The binder covered a surface of a Bacteroidota peptidyl-prolyl cis-trans isomerase made up of an aromatic pocket, a neighbouring patch of small nonpolar side chains and a glycine-rich loop, with several positive charges around the rim. All structures and effects on binding described here came from computation rather than measurement.

Target sequence: MSGKIEAQKTAGAAFMAENISKPGVKELPGGIQYEVIKEGTGAMPLVSESVKAHYKGTLLDGKEFDNSFKRGQPFTAPLRALIKGWQVALPMMKEGSHWRLWIPSDLAYGDRGAGNDIPGGATLVFEVELLEVVK

Starting minibinder, 91 residues: QLPPNEPYFRLDIEIEDGEADVFIDPVKNPNGYYVQPYVLDVEDLSKKEKKRLLKLIKELIKEHPEEYEESGKITLTEKELIKFLFKLFFQ

This is the structural model for those sequences.
């Protein structure tokens, strides 16, 4: 069990070490990396606020584990109730922005993982469209 | 009854010494919903929020006594989960 988690963390660290050298990729606290696909013009959320967003999430190998566009509806939730990587990254995004995020497992689902699709230790990739800052 | 088109979440609940710990685990439904980014890190809650969490969890257990007794878990729809989270953080 711990061997599988360690393998996931090792693969993630190796990916991130190469990924930071790609053009346009920048770093945030906690080892999050991001790339701006579209920069918005609106307000930036506080971590104490709620956000309305669309997103797509994949493992590093490209396997999609969720996609709000397929649901046909964005979600609205308190930032404090979202994975920590989003709590760090979304306050840096202006409303209307579309970013790609690479989030280490410590700021995502950790050693536990989530459901059947996210193994423990997994680094995750998100595309996030911040549609609205809900005050 | 037919499964809803919304994702389900299983709250894995542990209550020990007057403190609640909760893990939000998404449940795959027939419509392919997978994982939503909902996480509740109890270590980051204030003392007041921890007290509120315990109260809310006890209310959920009263509404789902057999499921909780059998598994230590309570299944919520996304709408129920979001309502619970808003009560925790904004009440």
């Amino acid at each position: 069990m711990s061997g599988k988690i360690e393998a996931q963390k090792t693969a993630g660290a190796a990916f991130m070490a190469e990924n930071i050298s790609k053009p346009g990729v920048k770093e945030l606290p906690g080892g999050i990396q991001y790339e701006v696909i579209k920069e918005g013009t609106g307000a930036m959320p506080l971590v104490s606020e709620s956000v309305k967003a669309h997103y797509k999430g994949t493992l590093l190998d490209g396997k999609e584990f969720d996609n709000s566009f397929k649901r046909g509806q964005p979600f609205t939730a308190p930032l404090r109730a979202l994975i920590k990587g989003w709590q760090v990254a979304l306050p840096m995004m202006k409303e209307g922005s579309h970013w790609r995020l690479w989030i280490p497992s410590d700021l995502a689902y950790g050693d536990r993982g989530a459901g059947n699709d996210i193994p423990g230790g997994a680094t995750l990739v998100f595309e996030v469209e911040l549609l609205e800052v809900v005050k | 009854q037919l499964p809803p088109n919304e994702p389900y979440f299983r709250l894995d609940i542990e209550i020990e010494d007057g403190e609640a710990d909760v893990f939000i685990d998404p449940v795959k439904n027939p419509n392919g919903y997978y994982v939503q980014p909902y996480v509740l890190d109890v270590e980051d809650l204030s003392k007041k929020e921890k007290k509120r969490l315990l109260k809310l969890i006890k209310e959920l257990i009263k509404e789902h006594p057999e499921e909780y007794e059998e598994s230590g878990k309570i299944t919520l729809t996304e709408k129920e989960l979001i309502k619970f989270l808003f009560k925790l953080f904004f009440q």

A binder loop placed Pro37 in the pocket, among target Tyr55, Phe75 and Trp86. The binder's third helix lay over the patch around target Pro78 and Ala81, while its second strand met the loop from target Arg112 to Gly115. Each design was made from, and compared with, the best one so far, called the reference.

## Design 1: Gln36 to Lys

Binder Gln36, beside the pocket proline, hydrogen-bonded to target Tyr55, Asp66 and Arg71, and through its backbone to Tyr109. One would expect the Lys36 variant to bind more tightly than the starting design.

Lysine kept the backbone bond and rested against Tyr55, but gave up the side-chain bonds and brought its positive charge near Arg71. Binder Tyr33 gained contact with target Gly115. These changes did not readily explain the improvement. The design became the reference.

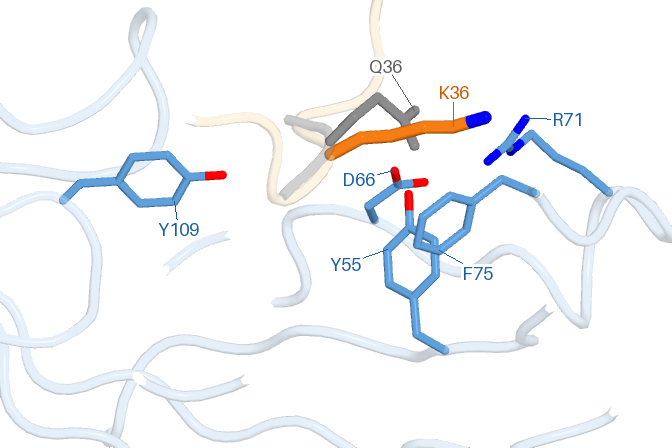
Binder Gln36 to Lys, with the old side chain in gray, the new one in orange, and target residues including Tyr55, Asp66 and Arg71 in blue. Throughout, dashed lines are the polar contacts of just the one model drawn; the text goes by what most predictions agree on, which may be fewer bonds.

## Design 2: Phe23 to Tyr, Val39 to Ala, Asp41 to Asn

Binder Phe23, on the second strand, lay against target Arg112. In the binder's loop, Val39 touched target Ile83 and Tyr109 and shared a backbone hydrogen bond with Ala81, while Asp41 formed a salt bridge with target Lys84. The triple variant was predicted to be a stronger binder than the reference.

Tyr23 added a hydrogen bond to the target Gly113 backbone, Ala39 lost only the Tyr109 contact, and Asn41 touched Lys84 without a salt bridge. Binder Asp44 lost its backbone bond to target Arg80, and binder Leu85 its contact with target Pro78. No edit could be credited individually, and all three were carried into the new reference.

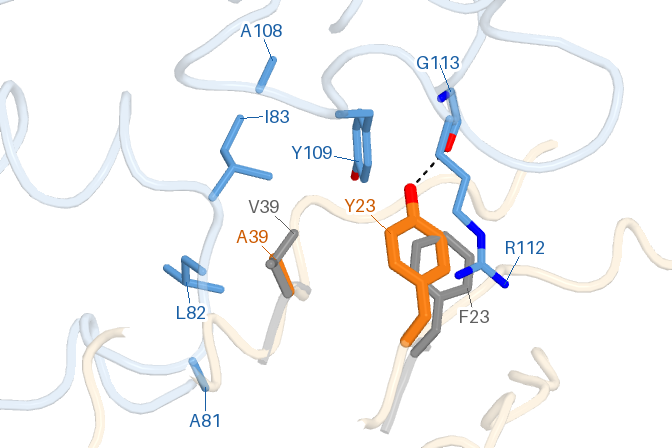
Binder Val39 to Ala and Phe23 to Tyr, with target Ala81, Ile83, Tyr109, Arg112 and Gly113.

## Design 3: Tyr33 to Lys, Leu85 to Phe, Phe89 to Tyr

Binder loop residue Tyr33 grazed target Phe65 and Asp66. On the third helix, Leu85 touched target Ala81, and Phe89 covered target Pro78, Arg80 and Ala81. In predicted binding, the variant was essentially unchanged.

The Lys33 backbone bonded to target Arg71, Phe85 stayed on Ala81, and Tyr89 traded Pro78 and Ala81 for a hydrogen bond to the Arg80 backbone. Among other shifts, binder Ile82 reached target Ala77 and binder Lys36 left target Tyr55. Gains and losses may have cancelled, and the reference was retained.

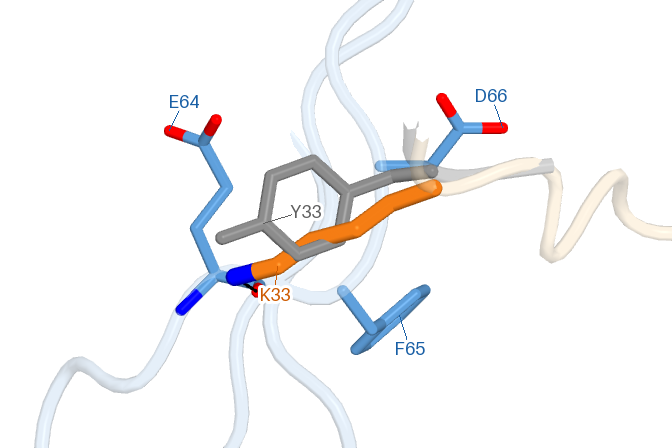
Binder Tyr33 to Lys, with target Glu64, Phe65 and Asp66.

## Design 4: Tyr33 to Lys

Here binder Tyr33, at the edge of target Phe65 and Asp66, was replaced alone. Introducing lysine left the modelled affinity about the same.

Lys33 leaned on Phe65 and formed a salt bridge with target Asp117, which binder Val35 now touched too. A peripheral ion pair may recover little more than the cost of displacing water from its charges. The edit was not kept.

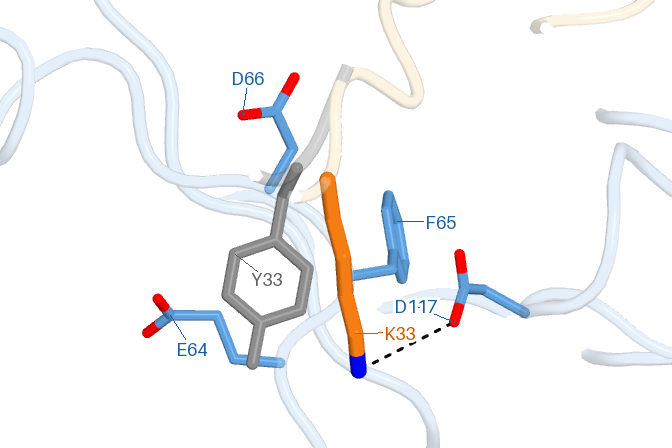
Binder Tyr33 to Lys, with target Glu64, Phe65, Asp66 and Asp117.

## Design 5: Tyr33 to Lys, Val35 to Ser, Phe89 to Tyr

The edits at binder Tyr33 and Phe89 were joined by one at loop residue Val35, which sat against target Phe65 and Ile118. If tested, this combination should come out behind the reference.

Ser35 kept Phe65 and a backbone bond to target Asp66 but lost Ile118. Lys33 and Tyr89 bonded to the backbones of target Glu64 and Arg80, respectively. Since both had been tolerated in design 3, polar serine in a nonpolar site was a plausible, though not isolated, cause. The edits were discarded.

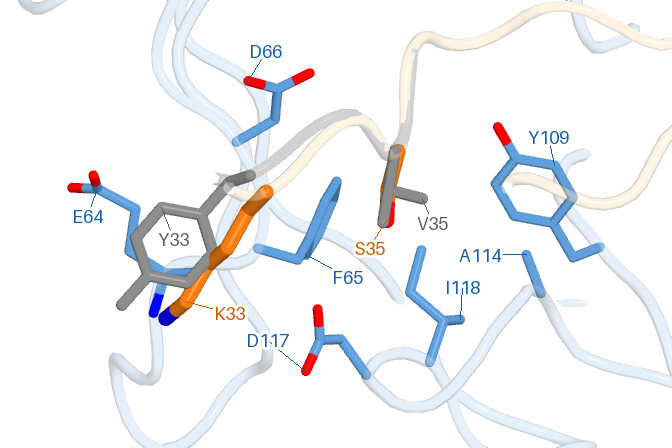
Binder Val35 to Ser and Tyr33 to Lys, with target Glu64, Phe65, Asp66 and Ile118.

## Design 6: Leu45 to Glu

Binder Leu45, in the loop before the first helix, made only glancing contact with target Arg80. One would expect the Glu45 variant to bind more weakly than the reference.

Glutamate also just brushed Arg80, forming no salt bridge. The contacts did not explain the loss, although leucine may have helped support the binder's own loop. Leu45 stayed.

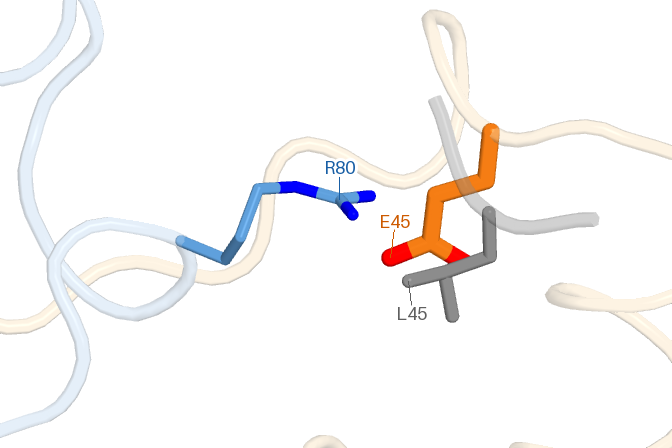
Binder Leu45 to Glu, with target Arg80.

## Design 7: Glu6 to Gly, Ala20 to Pro, Phe89 to Tyr

Binder Glu6, in a loop, and Ala20, on the second strand, had no lasting target contacts, whereas Phe89 covered target Pro78, Arg80 and Ala81. The variant was computed to be a weaker binder than the reference.

Gly6 and Pro20 likewise made no lasting contacts, and Tyr89 bonded to the Arg80 backbone but lost Pro78. Proline lacks the amide hydrogen used in strand pairing and glycine adds flexibility, so the fold may have suffered, though tyrosine could also have contributed. None was kept.

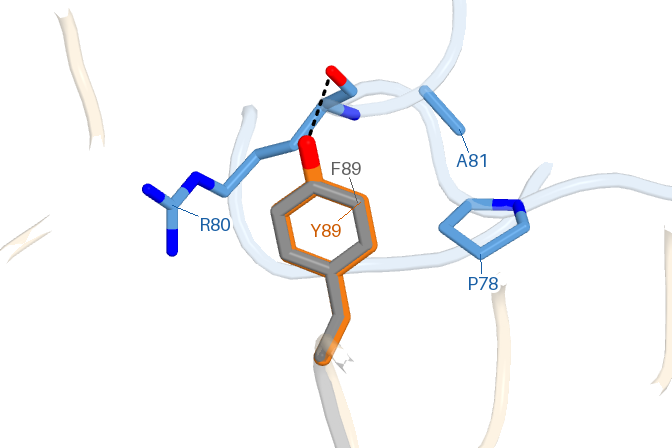
Binder Phe89 to Tyr, with target Pro78, Arg80 and Ala81.

## Design 8: Asp25 to Lys, Val35 to Leu, Tyr38 to Arg

Binder Asp25, on the second strand, hydrogen-bonded to the target Gly115 backbone. In the loop, Val35 met target Phe65 and Ile118, and Tyr38 lay across target Phe75, Ala77 and Leu82. Predicted binding was severely impaired.

Lys25 lost the hydrogen bond, while Leu35 kept valine's contacts and added target Ala114. Arg38 merely skimmed the surface. Binder Phe86 left target Pro78, although binder Asn41 gained a bond to the Leu82 backbone. Replacing an aromatic ring with a charge on a hydrophobic surface probably mattered, but was not examined alone. The reference stood.

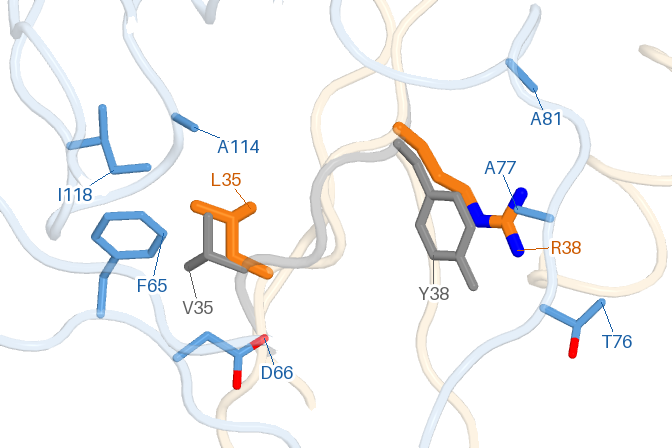
Binder Val35 to Leu and Tyr38 to Arg, with target Phe65, Ala77, Ala81, Ala114 and Ile118.

## Design 9: Leu85 to Phe

Binder Leu85, on the third helix, rested on target Ala81. Introducing phenylalanine left the predicted affinity essentially unchanged.

The ring kept that contact, and binder Ile82 reached target Ala77. A lone alanine methyl group presumably offered little extra surface to a larger side chain. The edit was not adopted.

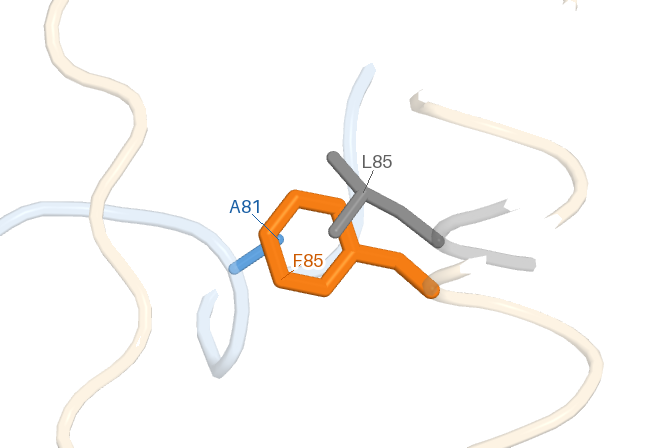
Binder Leu85 to Phe, with target Ala81.

## Design 10: Asp25 to Ser, Lys28 to Ile, Phe89 to Ile

Binder Asp25 bonded to target Gly115, loop residue Lys28 had no persistent target partner, and Phe89 spanned target Pro78, Arg80 and Ala81. In a test, this variant would be expected to fall behind the reference.

Ser25 lost contact with the target, and Ile28 only grazed target Asp117. Ile89 kept phenylalanine's partners, though a branched chain may fit them less well than a flat ring. The effects could not be separated, and the edits were dropped.

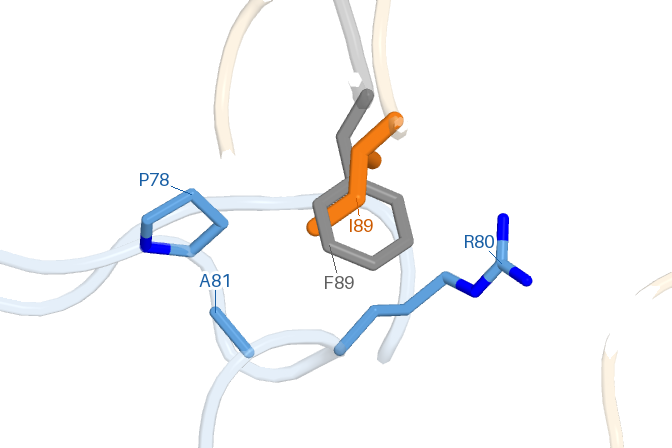
Binder Phe89 to Ile, with target Pro78, Arg80 and Ala81.

## Design 11: Tyr33 to Asn

Binder Tyr33 had only marginal contact with target Phe65 and Asp66. One would expect the Asn33 variant to bind about as tightly as the reference.

Asparagine settled against target Asp117, and binder Pro26 against target Gly115. Similar results with tyrosine, lysine and asparagine suggested that this side chain contributed little. Tyrosine was retained.

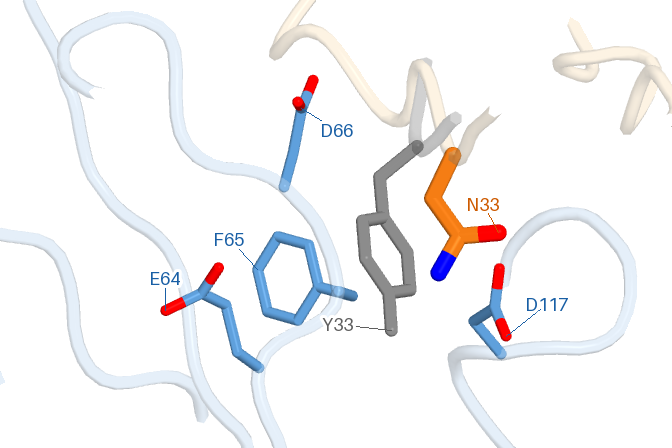
Binder Tyr33 to Asn, with target Phe65, Asp66 and Asp117.

## Design 12: Tyr23 to Gln

Binder Tyr23 lay against target Arg112 and hydrogen-bonded to the Gly113 backbone. The Gln23 variant was predicted to differ little from the reference in binding.

Glutamine kept the Arg112 contact without the hydrogen bond, and binder Asp25 lost its bond to target Gly115. Neither bond appeared essential, which cautioned against crediting the tyrosine hydroxyl for design 2. The reference remained.

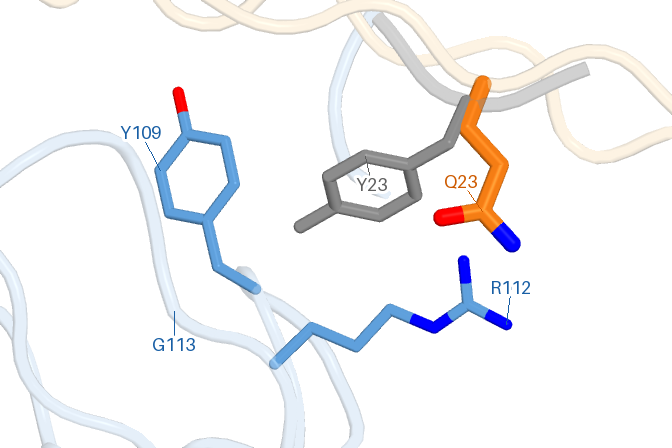
Binder Tyr23 to Gln, with target Tyr109, Arg112 and Gly113.

## Design 13: Tyr23 to Trp

The same binder tyrosine, partner of target Arg112 and Gly113, was exchanged for a larger aromatic residue. Modelled binding was about the same.

Trp23 touched target Tyr109 as well as Arg112 but lacked the Gly113 bond. Binder Pro26 and Ile82 gained contacts with target Gly115 and Ala77, respectively. The site seemed to accept various side chains able to lie along Arg112. The edit was not carried forward.

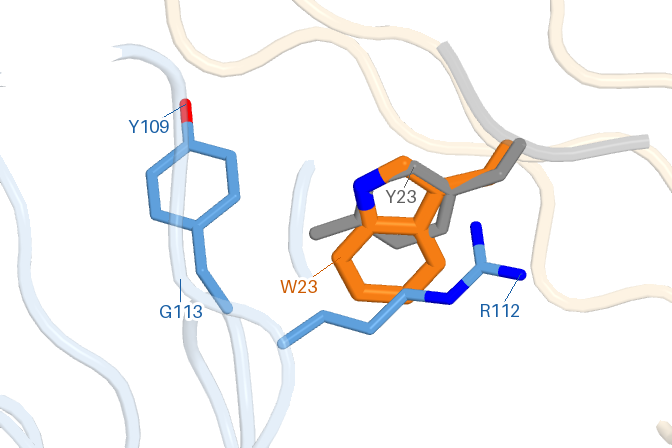
Binder Tyr23 to Trp, with target Tyr109, Arg112 and Gly113.

## Design 14: Phe89 to Val

Binder Phe89, covering target Pro78, Arg80 and Ala81, was now edited alone. Introducing valine decreased the predicted affinity.

Val89 kept Pro78 and Arg80 but no longer reached Ala81, and a new bond from binder Asn41 to the target Leu82 backbone did not compensate. The smaller side chain probably buried less of the patch, and valine also suits helices poorly. Phenylalanine stayed.

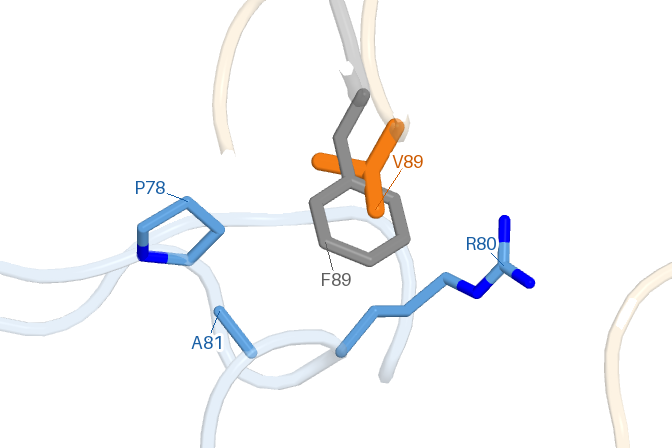
Binder Phe89 to Val, with target Pro78, Arg80 and Ala81.

## Design 15: Tyr34 to Phe, Leu85 to Val, Phe89 to Arg

Binder loop residue Tyr34 leaned on target Arg71, while Leu85 and Phe89 shared the patch around target Ala81. If tested, the variant should come out far behind the reference.

Phe34 and Val85 kept their partners, but Arg89 lost target Pro78 and Ala81 and sat beside the like-charged Arg80. Binder Glu49 lost its salt bridge to Arg80, and binder Lys36 left target Tyr55, while binder Tyr23, Tyr38 and Asn41 gained contacts. Repulsion and lost nonpolar coverage at position 89 offered a likely explanation, without excluding the other edits. All were discarded.

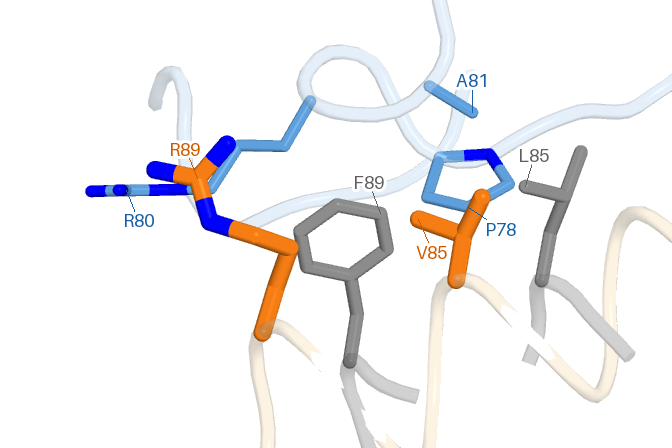
Binder Phe89 to Arg and Leu85 to Val, with target Pro78, Arg80 and Ala81.

## Design 16: Phe86 to Tyr

Binder Phe86, on the third helix, rested against target Pro78. One would expect the Tyr86 variant to bind roughly as tightly as the reference.

The ring stayed on Pro78, and its hydroxyl bonded to target Ser50, perhaps merely replacing bonds to water. The edit was not kept.

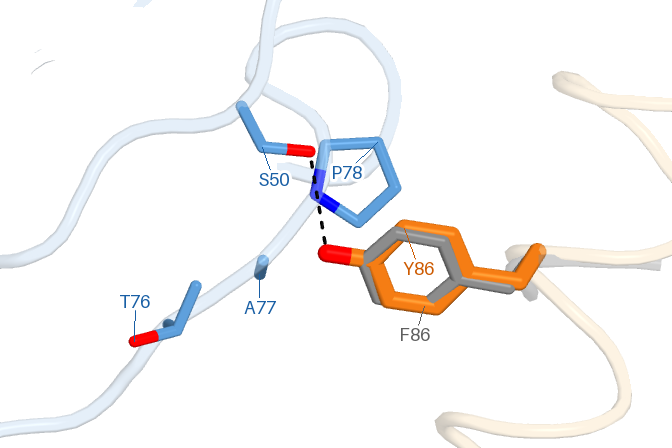
Binder Phe86 to Tyr, with target Ser50, Thr76, Ala77 and Pro78.

## Design 17: Asp25 to Asn

Binder Asp25 hydrogen-bonded to the target Gly115 backbone. The Asn25 variant was computed to be much like the reference in binding.

Asparagine only brushed target Arg112 through Gly115, while binder Tyr23 gained a bond to the target Tyr109 backbone. The Gly115 bond again seemed dispensable, so its loss alone was unlikely to explain designs 8 and 10. Aspartate was retained.

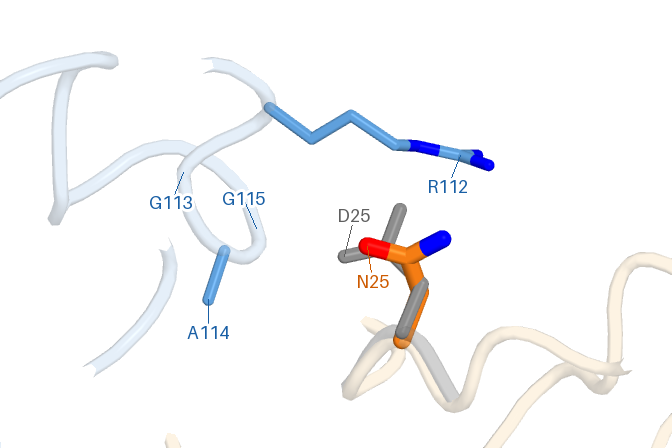
Binder Asp25 to Asn, with target Arg112, Gly113, Ala114 and Gly115.

## The final design and the target's preferences

The best overall was design 2, carrying Gln36 to Lys, Phe23 to Tyr, Val39 to Ala and Asp41 to Asn. It was predicted to bind far better than the start, and its interface was modelled with confidence.

Final sequence: QLPPNEPYFRLDIEIEDGEADVYIDPVKNPNGYYVKPYALNVEDLSKKEKKRLLKLIKELIKEHPEEYEESGKITLTEKELIKFLFKLFFQ

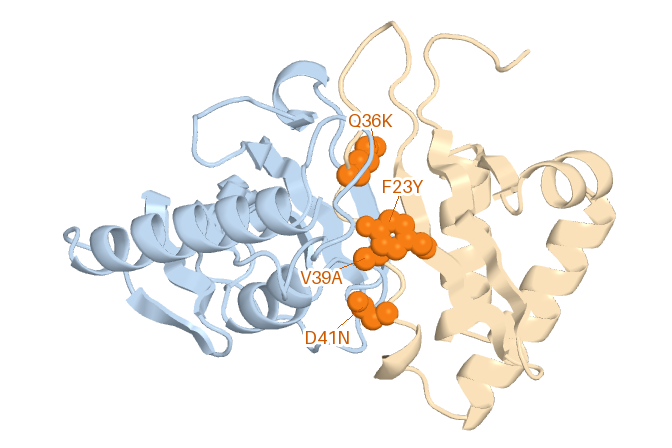
The final complex, with the target in pale blue, the binder in pale orange and side chains that differ from the start as orange spheres.

The predictions favored a binder with two largely hydrophobic anchors. In the loop, Pro37 filled the aromatic pocket, flanked by nonpolar Val35 and aromatic Tyr38, and positions 37 and 39 formed backbone bonds to target Ile83 and Ala81. Pro37 was never edited, and positions 35 and 38 changed only in combinations. Lysine was preferred to glutamine at 36, and Tyr23, Ala39 and Asn41 were favored as a set. On the third helix, phenylalanine at 89 covered target Pro78 and Ala81, supported by leucine or phenylalanine at 85 and an aromatic ring at 86. Around these anchors, acidic binder residues paired with target Arg80, Lys84 and Arg112.

Binder positions 23 and 33 tolerated varied side chains, and extra polar contacts at the rim brought no predicted gain by themselves. The predictions argued against valine at 89 and glutamate at 45 and, less directly, against arginine at 38 or 89, serine at 35 and proline at strand position 20.